Scientist: The target is antitoxin HicB from Sanguibacter: MTLYTADAVRDGRWWLLTVDGVGATQSRSLKDAPDAVRGLVSAMQDVDPSTVEVTIHPQIGTDLLEHVEAARESVVRAARLQADAAAQSRAAARELLSIGLTGKDIATILDVSPQRVSQLLAS

The starting antibody Fv, with heavy (HC) and light (LC) chains each numbered sequentially, is: VH: EVQLLESGGGLVRPGGSLRLSCAASEFAFDQRWMVWVRQAPGKGLEWVSAINEKGNNTYYADSVKSRFTISRDNSKNTLYLQMNSLRAEDTAVYYCARASLFSPHHLSLWGRGTLVTVSS VL: QSVLTQPPSVSAAPGQKVAVSCSGSSSNIGTNRVSWYQQLPGTAPKLLIYDNNKRPSGIPDRFSGSKSGTSATLGITGLQTGDEADYYCGTWDSSLNAGVFGGGTRLTVL

In silico complex, binder last:
């Protein structure tokens, strides 16, 4: 495997894809960009496409790129907090059950539906 | 917090083996290239190895090719370095690093390192 | 013997400015983007500059980077004693198909 990096610049309705020292190509979307660049590299370097790894670097400005990274990290953090909250609720429901409370009482204490209590205790 | 924590370093004799681990937390591990970098005592940084997001493509410095194997387990958010046929010149602090988003050449997050000593 | 060449040391007084050079070749700096790392004594490296001249959030604008041909430069203005550290350039080398670092430059603030 040989790694190639392409800079992607928006040009009208297309992405201009430049691989320094190799050449340029284009694609309609960033999703299609790796295959377009792989085709360029394999043709210009006379190599098997299966030996080419491509990384696309969108040129969308420094501030916007940092905002994108922060947003993606926030999504990951939110998912983890959701998982932690579910684990804590399961543990609390199990403790309340162990002291003899009914599912109805557990639902009132945790402020959730009785159906949700059943889900917590089954998991 | 977003962090990397290396472990598995220690004292080993020449020709021995060690496996380093790096635990990642608080970020999407499976969306990032991961890198090992080492630093011999009193010396500079040396790039060792990199692995892509899926773990199906790996890259090595010539000094470690065929002796070291980088791998990852995305289900455990853990990066590994299997080091075989160790030599005295492999003595170093080994850092785990995460590549920047969209840019596998820029190392935006570093662990504290784990010391590997190869000595008779 | 590093693929990228840096001076082993530089020094200047507080408030002054300094430049750290990084010399490479067409297979590395010439065709690939450069990053710079700061390593304070006893700590892990930290990304200081990426994409030749861009600063991550939290890095003050007195740190700057540039690239010309096969060379890169880290500039530091308004030197502070807290800037005493080792500084490394890094990039990809397309010929080696691997990452490479400079040998490092020790900055002393006198």
């Amino acid at each position: 495997m040989t790694l190639y990096t392409a800079d992607a610049v928006r040009d009208g309705r297309w992405w201009l894809l430049t691989v320094d020292g190799v050449g340029a190509t284009q694609s309609r979307s960033l999703k299609d960009a790796p295959d377009a660049v792989r085709g360029l590299v394999s043709a210009m370097q006379d190599v098997d496409p299966s030996t080419v790894e491509v990384t696309i670097h969108p040129q969308i400005g420094t501030d916007l790129l940092e905002h994108v990274e922060a947003a993606r990290e926030s999504v990951v953090r939110a998912a983890r907090l959701q998982a932690d909250a579910a684990a804590q609720s399961r543990a609390a429901a199990r403790e309340l059950l162990s002291i003899g409370l009914t599912g109805k009482d557990i639902a009132t204490i945790l402020d959730v539906s009785p159906q949700r209590v059943s889900q917590l205790l089954a998991s | 917090e977003v962090q990397l924590l290396e472990s598995g370093g220690g004292l080993v004799r020449p020709g021995g083996s060690l496996r380093l681990s790096c635990a990642a937390s608080e970020f999407a591990f499976d969306q990032r290239w991961m890198v090992w970098v080492r630093q011999a005592p009193g010396k500079g940084l040396e790039w060792v190895s990199a692995i892509n997001e899926k773990g199906n493509n790996t890259y090595y410095a010539d000094s470690v090719k065929s002796r070291f194997t980088i791998s990852r387990d995305n289900s455990k958010n853990t990066l590994y370095l299997q080091m075989n046929s160790l030599r005295a010149e492999d003595t170093a602090v080994y850092y785990c690093a995460r590549a920047s988003l969209f840019s596998p050449h820029h190392l935006s997050l570093w662990g504290r390192g784990t010391l590997v000593t190869v000595s008779s | 013997q590093s693929v990228l060449t840096q001076p082993p040391s530089v020094s200047a007084a507080p408030g002054q400015k300094v430049a750290v050079s990084c010399s490479g070749s067409s297979s590395n700096i010439g065709t690939n983007r450069v990053s710079w790392y700061q390593q304070l004594p006893g700590t892990a490296p930290k990304l200081l500059i990426y994409d030749n001249n861009k600063r991550p959030s939290g890095i003050p604008d007195r740190f700057s980077g540039s690239k010309s041909g096969t060379s890169a430069t880290l500039g530091i203005t308004g030197l502070q004693t807290g800037d005493e550290a080792d500084y490394y350039c890094g990039t990809w080398d397309s010929s080696l198909n691997a990452g490479v670092f400079g040998g490092g430059t020790r900055l002393t603030v006198l």

Colleague: All structures and binding effects here are computed, not measured.

Scientist: What do HC Tyr59Phe and LC Arg33Ile do?

Colleague: Predicted affinity falls. Phenylalanine still rests against the target's Met1, Leu3 and Glu53, but lacks the hydroxyl that hydrogen-bonds to Glu53, and HC Asn52 loses that partner too. Isoleucine gives up a salt bridge to target Asp7. Either substitution could be responsible.

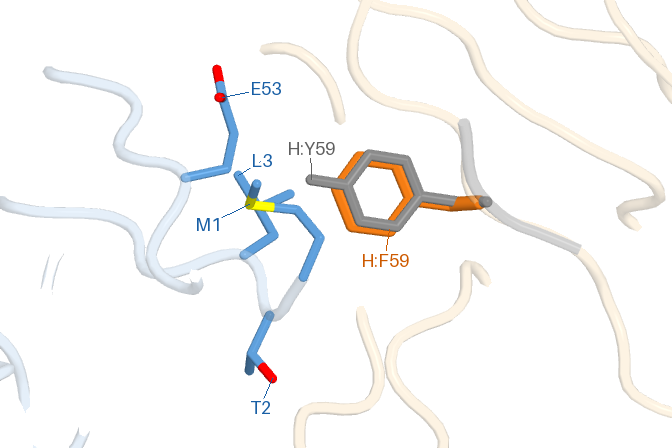
HC Tyr59Phe near target Met1, Leu3 and Glu53, with the old side chain gray, the new one orange and target residues blue. Dashes in these pictures mark polar contacts in a single prediction; the text goes by what most predictions agree on, which may be fewer bonds.

Scientist: And HC Arg98Tyr with LC Lys54Leu?

Colleague: The predicted effect is negative. Leucine sits more snugly against target Thr62, but tyrosine abandons the salt bridge to Glu73 on the target's helix. The lost charge pairing may outweigh the added packing.

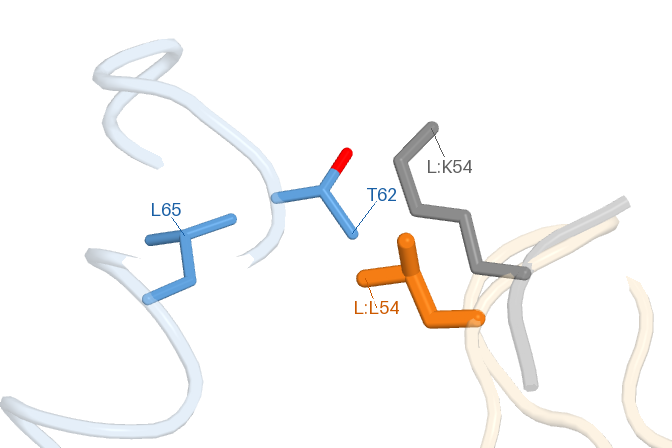
LC Lys54Leu beside target Thr62 and Leu65.

Scientist: What about HC Arg32Phe with LC Arg33Gln?

Colleague: This variant is expected to be a weaker binder. HC Arg32, in CDR-H1, pairs with target Glu69 and Glu73, whereas phenylalanine only grazes Glu69. Glutamine reduces the salt bridge with target Asp7 to a hydrogen bond. Both remove positive charge facing acidic residues, a plausible cost.

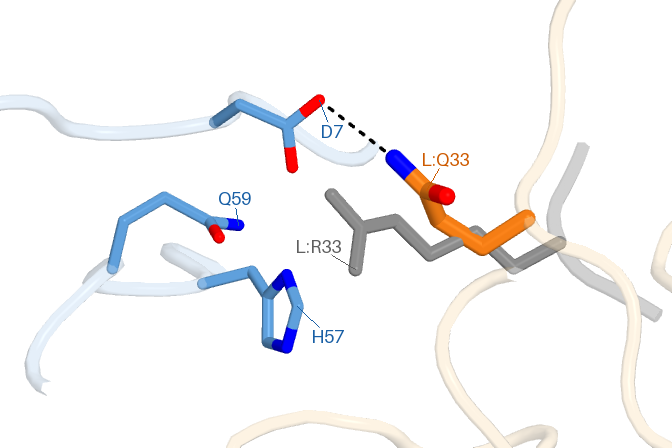
LC Arg33Gln with target Asp7, His57 and Gln59.

Scientist: Suppose HC Tyr59Trp accompanies HC Arg98Tyr?

Colleague: Predicted affinity falls sharply. The modelled complex is too uncertain to show what replaces the old contacts with target Glu53 and Glu73. Tryptophan might be too bulky here, but it isn't tested alone.

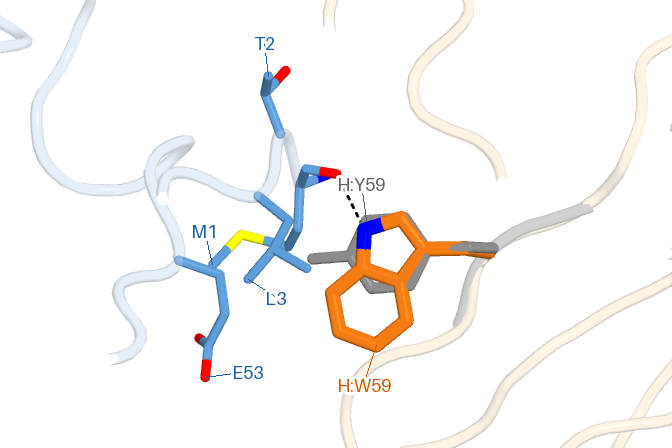
HC Tyr59Trp with target Met1, Thr2, Leu3 and Glu53.

Scientist: How does HC Ala99Pro fare?

Colleague: It is predicted to improve binding, and joins the parent sequence. Neither residue contacts the target consistently, yet HC Val2, HC Leu101 and LC Tyr50 gain packing against target Glu73, Val68 and Thr62, respectively. Proline restricts the backbone, so it may hold CDR-H3 in a favorable shape.

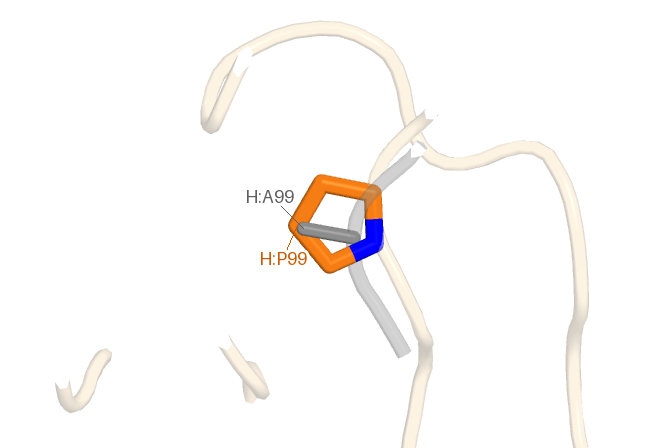
HC Ala99Pro, with no target residue close enough to draw.

Scientist: What happens with HC His105Lys?

Colleague: Predicted affinity is essentially unchanged, so the parent sequence stays. Lysine preserves this CDR-H3 position's hydrogen bond to Thr5 on a target strand. Elsewhere, HC Glu26 gains a salt bridge to target Arg77, while LC Asp51 loses its hydrogen bond to target His57.

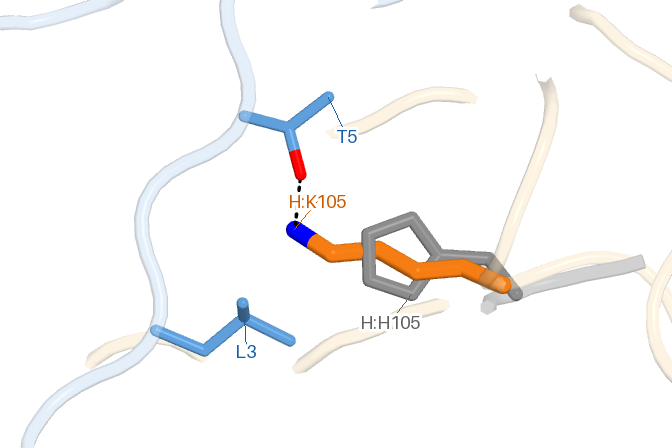
HC His105Lys near target Leu3 and Thr5.

Scientist: And HC Asn52Thr?

Colleague: That is predicted to impair binding. In CDR-H2, asparagine lies against target Glu53 and hydrogen-bonds to it, while the shorter threonine makes no lasting contact. HC Trp33 and HC Asn57 also lose packing, suggesting that asparagine helps organize this patch.

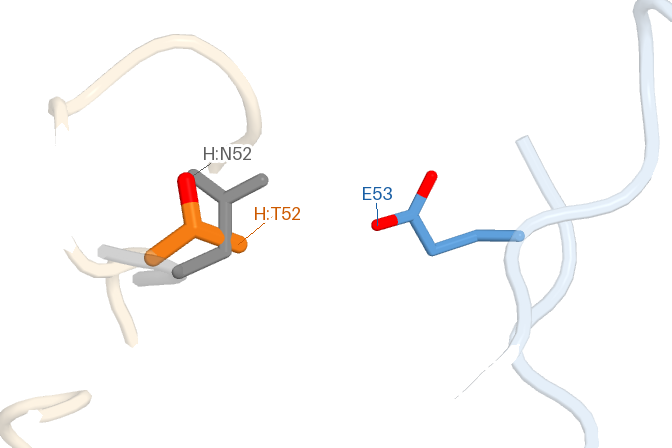
HC Asn52Thr beside target Glu53.

Scientist: What if HC His105Lys comes with LC Arg33Lys?

Colleague: Predicted affinity rises, and both enter the parent sequence. HC Lys105 keeps the hydrogen bond to target Thr5 and now leans on Leu3. LC Lys33, in CDR-L1, retains the salt bridge to target Asp7 but drops a hydrogen bond to Gln59. LC Ser57 also gains a hydrogen bond to target Glu66. Since HC His105Lys alone is neutral, the benefit probably comes from LC Lys33 or the combination.

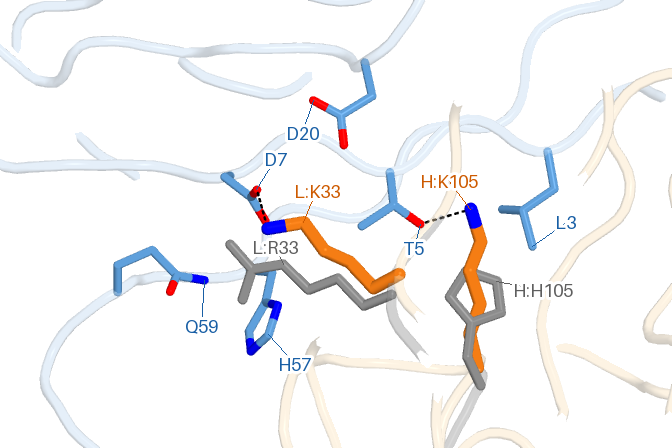
LC Arg33Lys and HC His105Lys with target Leu3, Thr5, Asp7 and Gln59.

Scientist: How about HC Gln31Ser with HC Ser103Thr?

Colleague: The predicted effect is neutral, and neither is kept. Serine takes over glutamine's hydrogen bond to target Arg72, and threonine touches target His57 as serine does. These polar replacements seem to do the same jobs.

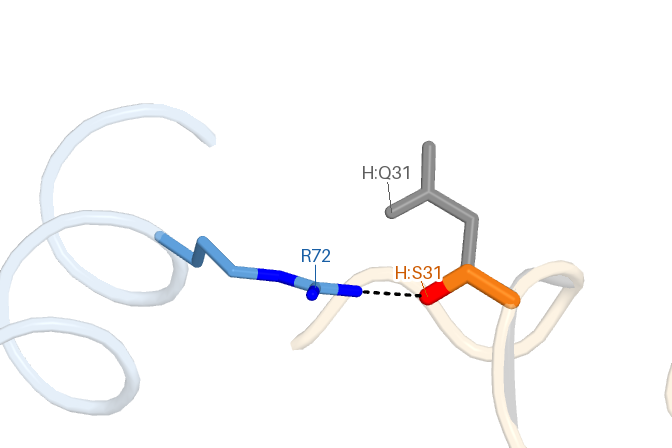
HC Gln31Ser beside target Arg72.

Scientist: What do HC Leu107Phe and LC Gly99Leu do?

Colleague: Together they are predicted to boost binding, so the parent sequence takes both. Neither position, in CDR-H3 and CDR-L3, has a persistent target contact before or after, so contacts don't explain the gain. Larger hydrophobic side chains might brace the loops from within the antibody.

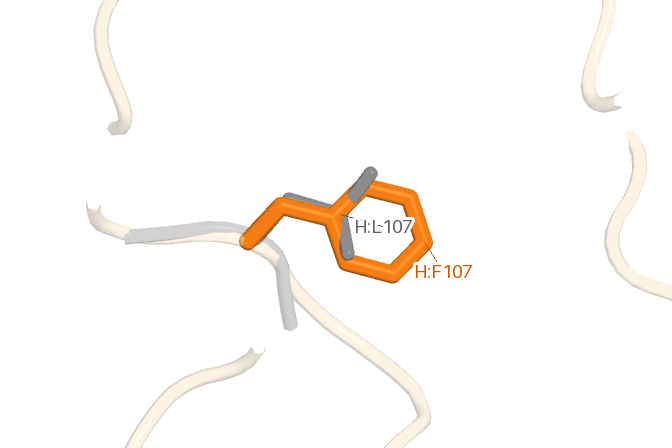
HC Leu107Phe, with no target residue near enough to show.

Scientist: And HC Tyr59Asn with LC Ser57Ala?

Colleague: The predicted effect is strongly negative. Asparagine only brushes target Met1, losing the ring's packing and the hydrogen bond to Glu53. HC Asn52 and HC Lys105 lose their hydrogen bonds too. Alanine keeps a backbone hydrogen bond to target Glu66 but cannot make the side-chain one. Losing tyrosine looks costly, though the substitutions aren't separated.

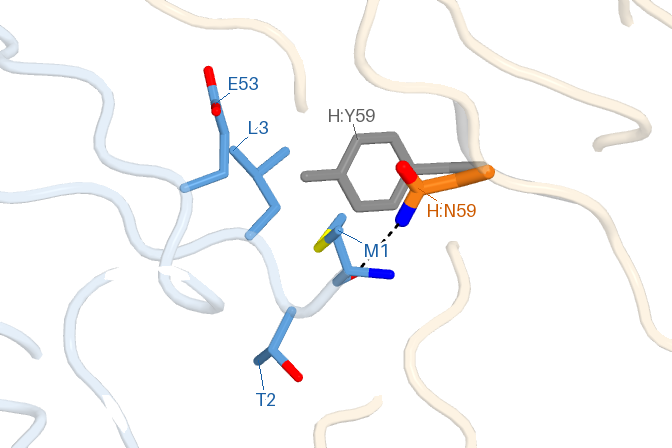
HC Tyr59Asn with target Met1, Leu3 and Glu53.

Scientist: What about HC Phe102Tyr?

Colleague: Predicted affinity holds about level, and the parent sequence keeps phenylalanine. Either ring nestles against target His57, Pro58 and Leu65. The hydroxyl finds no hydrogen-bond partner on the target, so the ring appears to do the work.

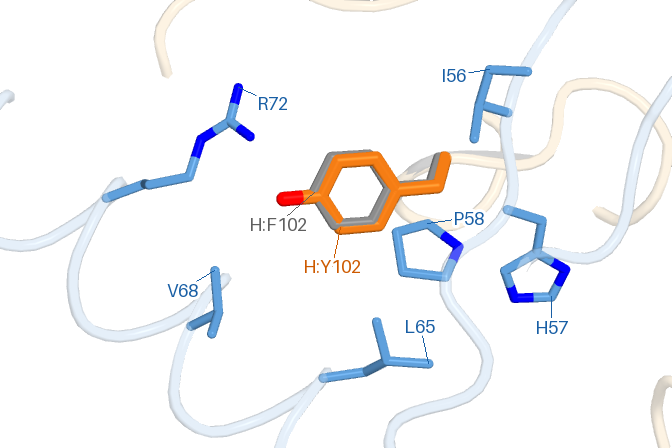
HC Phe102Tyr among target His57, Pro58 and Leu65.

Scientist: How do LC Lys54Leu and LC Asn97Asp fare?

Colleague: They are predicted to diminish binding. Leucine trades lysine's hydrogen bond with target Gln59 for a glancing contact with Thr62. Aspartate, in CDR-L3, still touches target Thr2 but loses the hydrogen bonds to the backbone of Met1 and Leu3, perhaps because it lacks asparagine's amide donor.

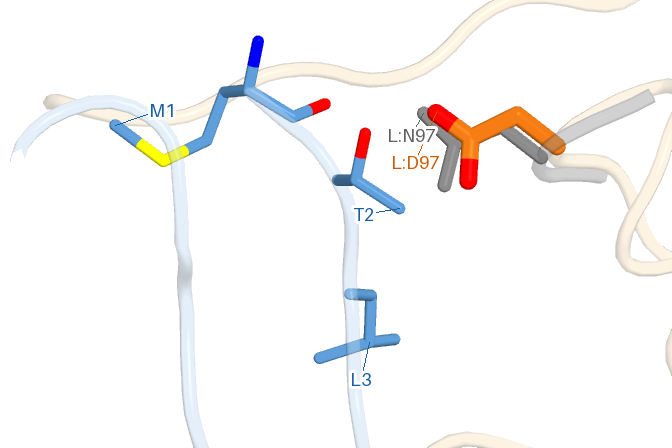
LC Asn97Asp near target Met1, Thr2 and Leu3.

Scientist: And HC Leu101Asp with HC Lys105Thr?

Colleague: This variant is expected to be a much weaker binder. Aspartate forms a salt bridge with target Arg72, but sacrifices leucine's packing along Val68, Glu69 and Arg72, and brings negative charge near an acidic stretch. Threonine loses the contacts with target Leu3 and Thr5. The new salt bridge apparently cannot repay these combined losses.

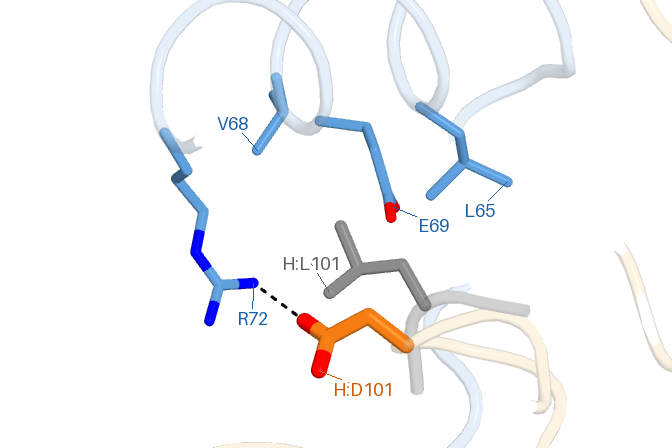
HC Leu101Asp with target Val68, Glu69 and Arg72.

Scientist: What about HC Asn52Asp with LC Asn97Arg?

Colleague: Predicted affinity falls steeply. Aspartate replaces a hydrogen bond to target Glu53 with a nearby like charge, which probably repels it, and HC Tyr59 loses its bond to that glutamate. Arginine hydrogen-bonds to target Thr2 but surrenders the backbone bonds to Met1 and Leu3. Both may contribute.

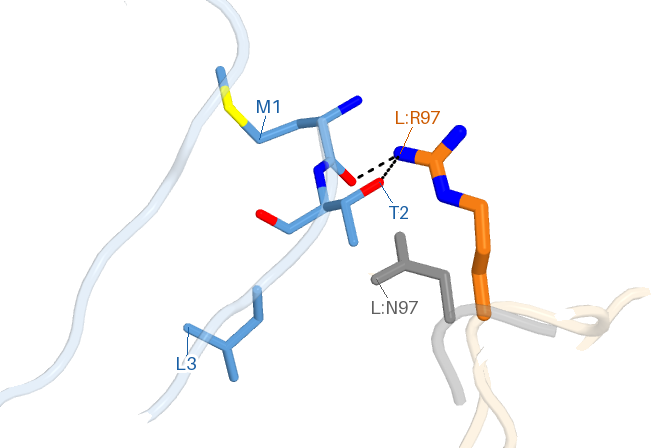
LC Asn97Arg beside target Met1, Thr2 and Leu3.

Scientist: Which design comes out best overall?

Colleague: The one carrying HC Ala99Pro, HC His105Lys, HC Leu107Phe, LC Arg33Lys and LC Gly99Leu. Its modelled interface is confident, and it is predicted to bind far better than the start: VH: EVQLLESGGGLVRPGGSLRLSCAASEFAFDQRWMVWVRQAPGKGLEWVSAINEKGNNTYYADSVKSRFTISRDNSKNTLYLQMNSLRAEDTAVYYCARPSLFSPKHFSLWGRGTLVTVSS VL: QSVLTQPPSVSAAPGQKVAVSCSGSSSNIGTNKVSWYQQLPGTAPKLLIYDNNKRPSGIPDRFSGSKSGTSATLGITGLQTGDEADYYCGTWDSSLNALVFGGGTRLTVL

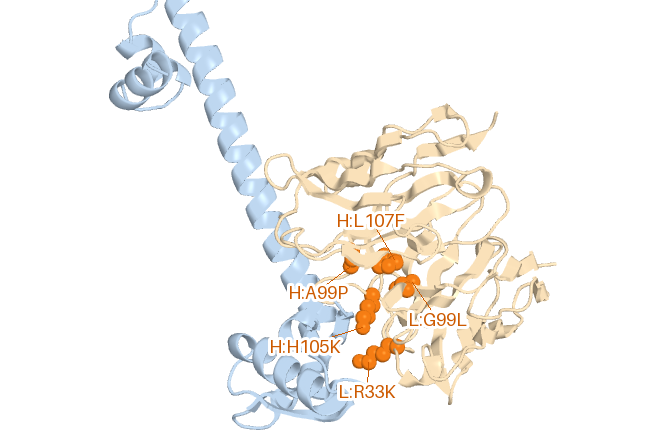
The final complex, with the target pale blue, the binder pale orange and side chains that differ from the start as orange spheres.

Scientist: So what does this target want from a binder?

Colleague: Along its strands, the predictions favor aromatic packing and neutral hydrogen-bonding groups. HC Trp33, HC Tyr59 and LC Trp92 cover target Leu3, while HC Asn52, HC Asn57 and HC Tyr59 hydrogen-bond to target Glu53. LC Asn97 holds the target's N-terminal backbone, and HC Lys105 reaches target Thr5.

They also favor positive charge opposite the target's acids: HC Arg32 and HC Arg98 at Glu69 and Glu73, and LC Lys33 at Asp7. Hydrophobic HC Leu101 and an aromatic ring at HC 102 suit the helix surface and adjoining strand. Away from direct contact, they favor HC Pro99 and the pairing of HC Phe107 with LC Leu99.

Although much of the evidence comes from paired substitutions, the predictions argue against removing those positive charges, replacing HC Tyr59, HC Asn52 or LC Asn97, putting an acid beside target Glu53, or trading hydrophobic packing for a salt bridge.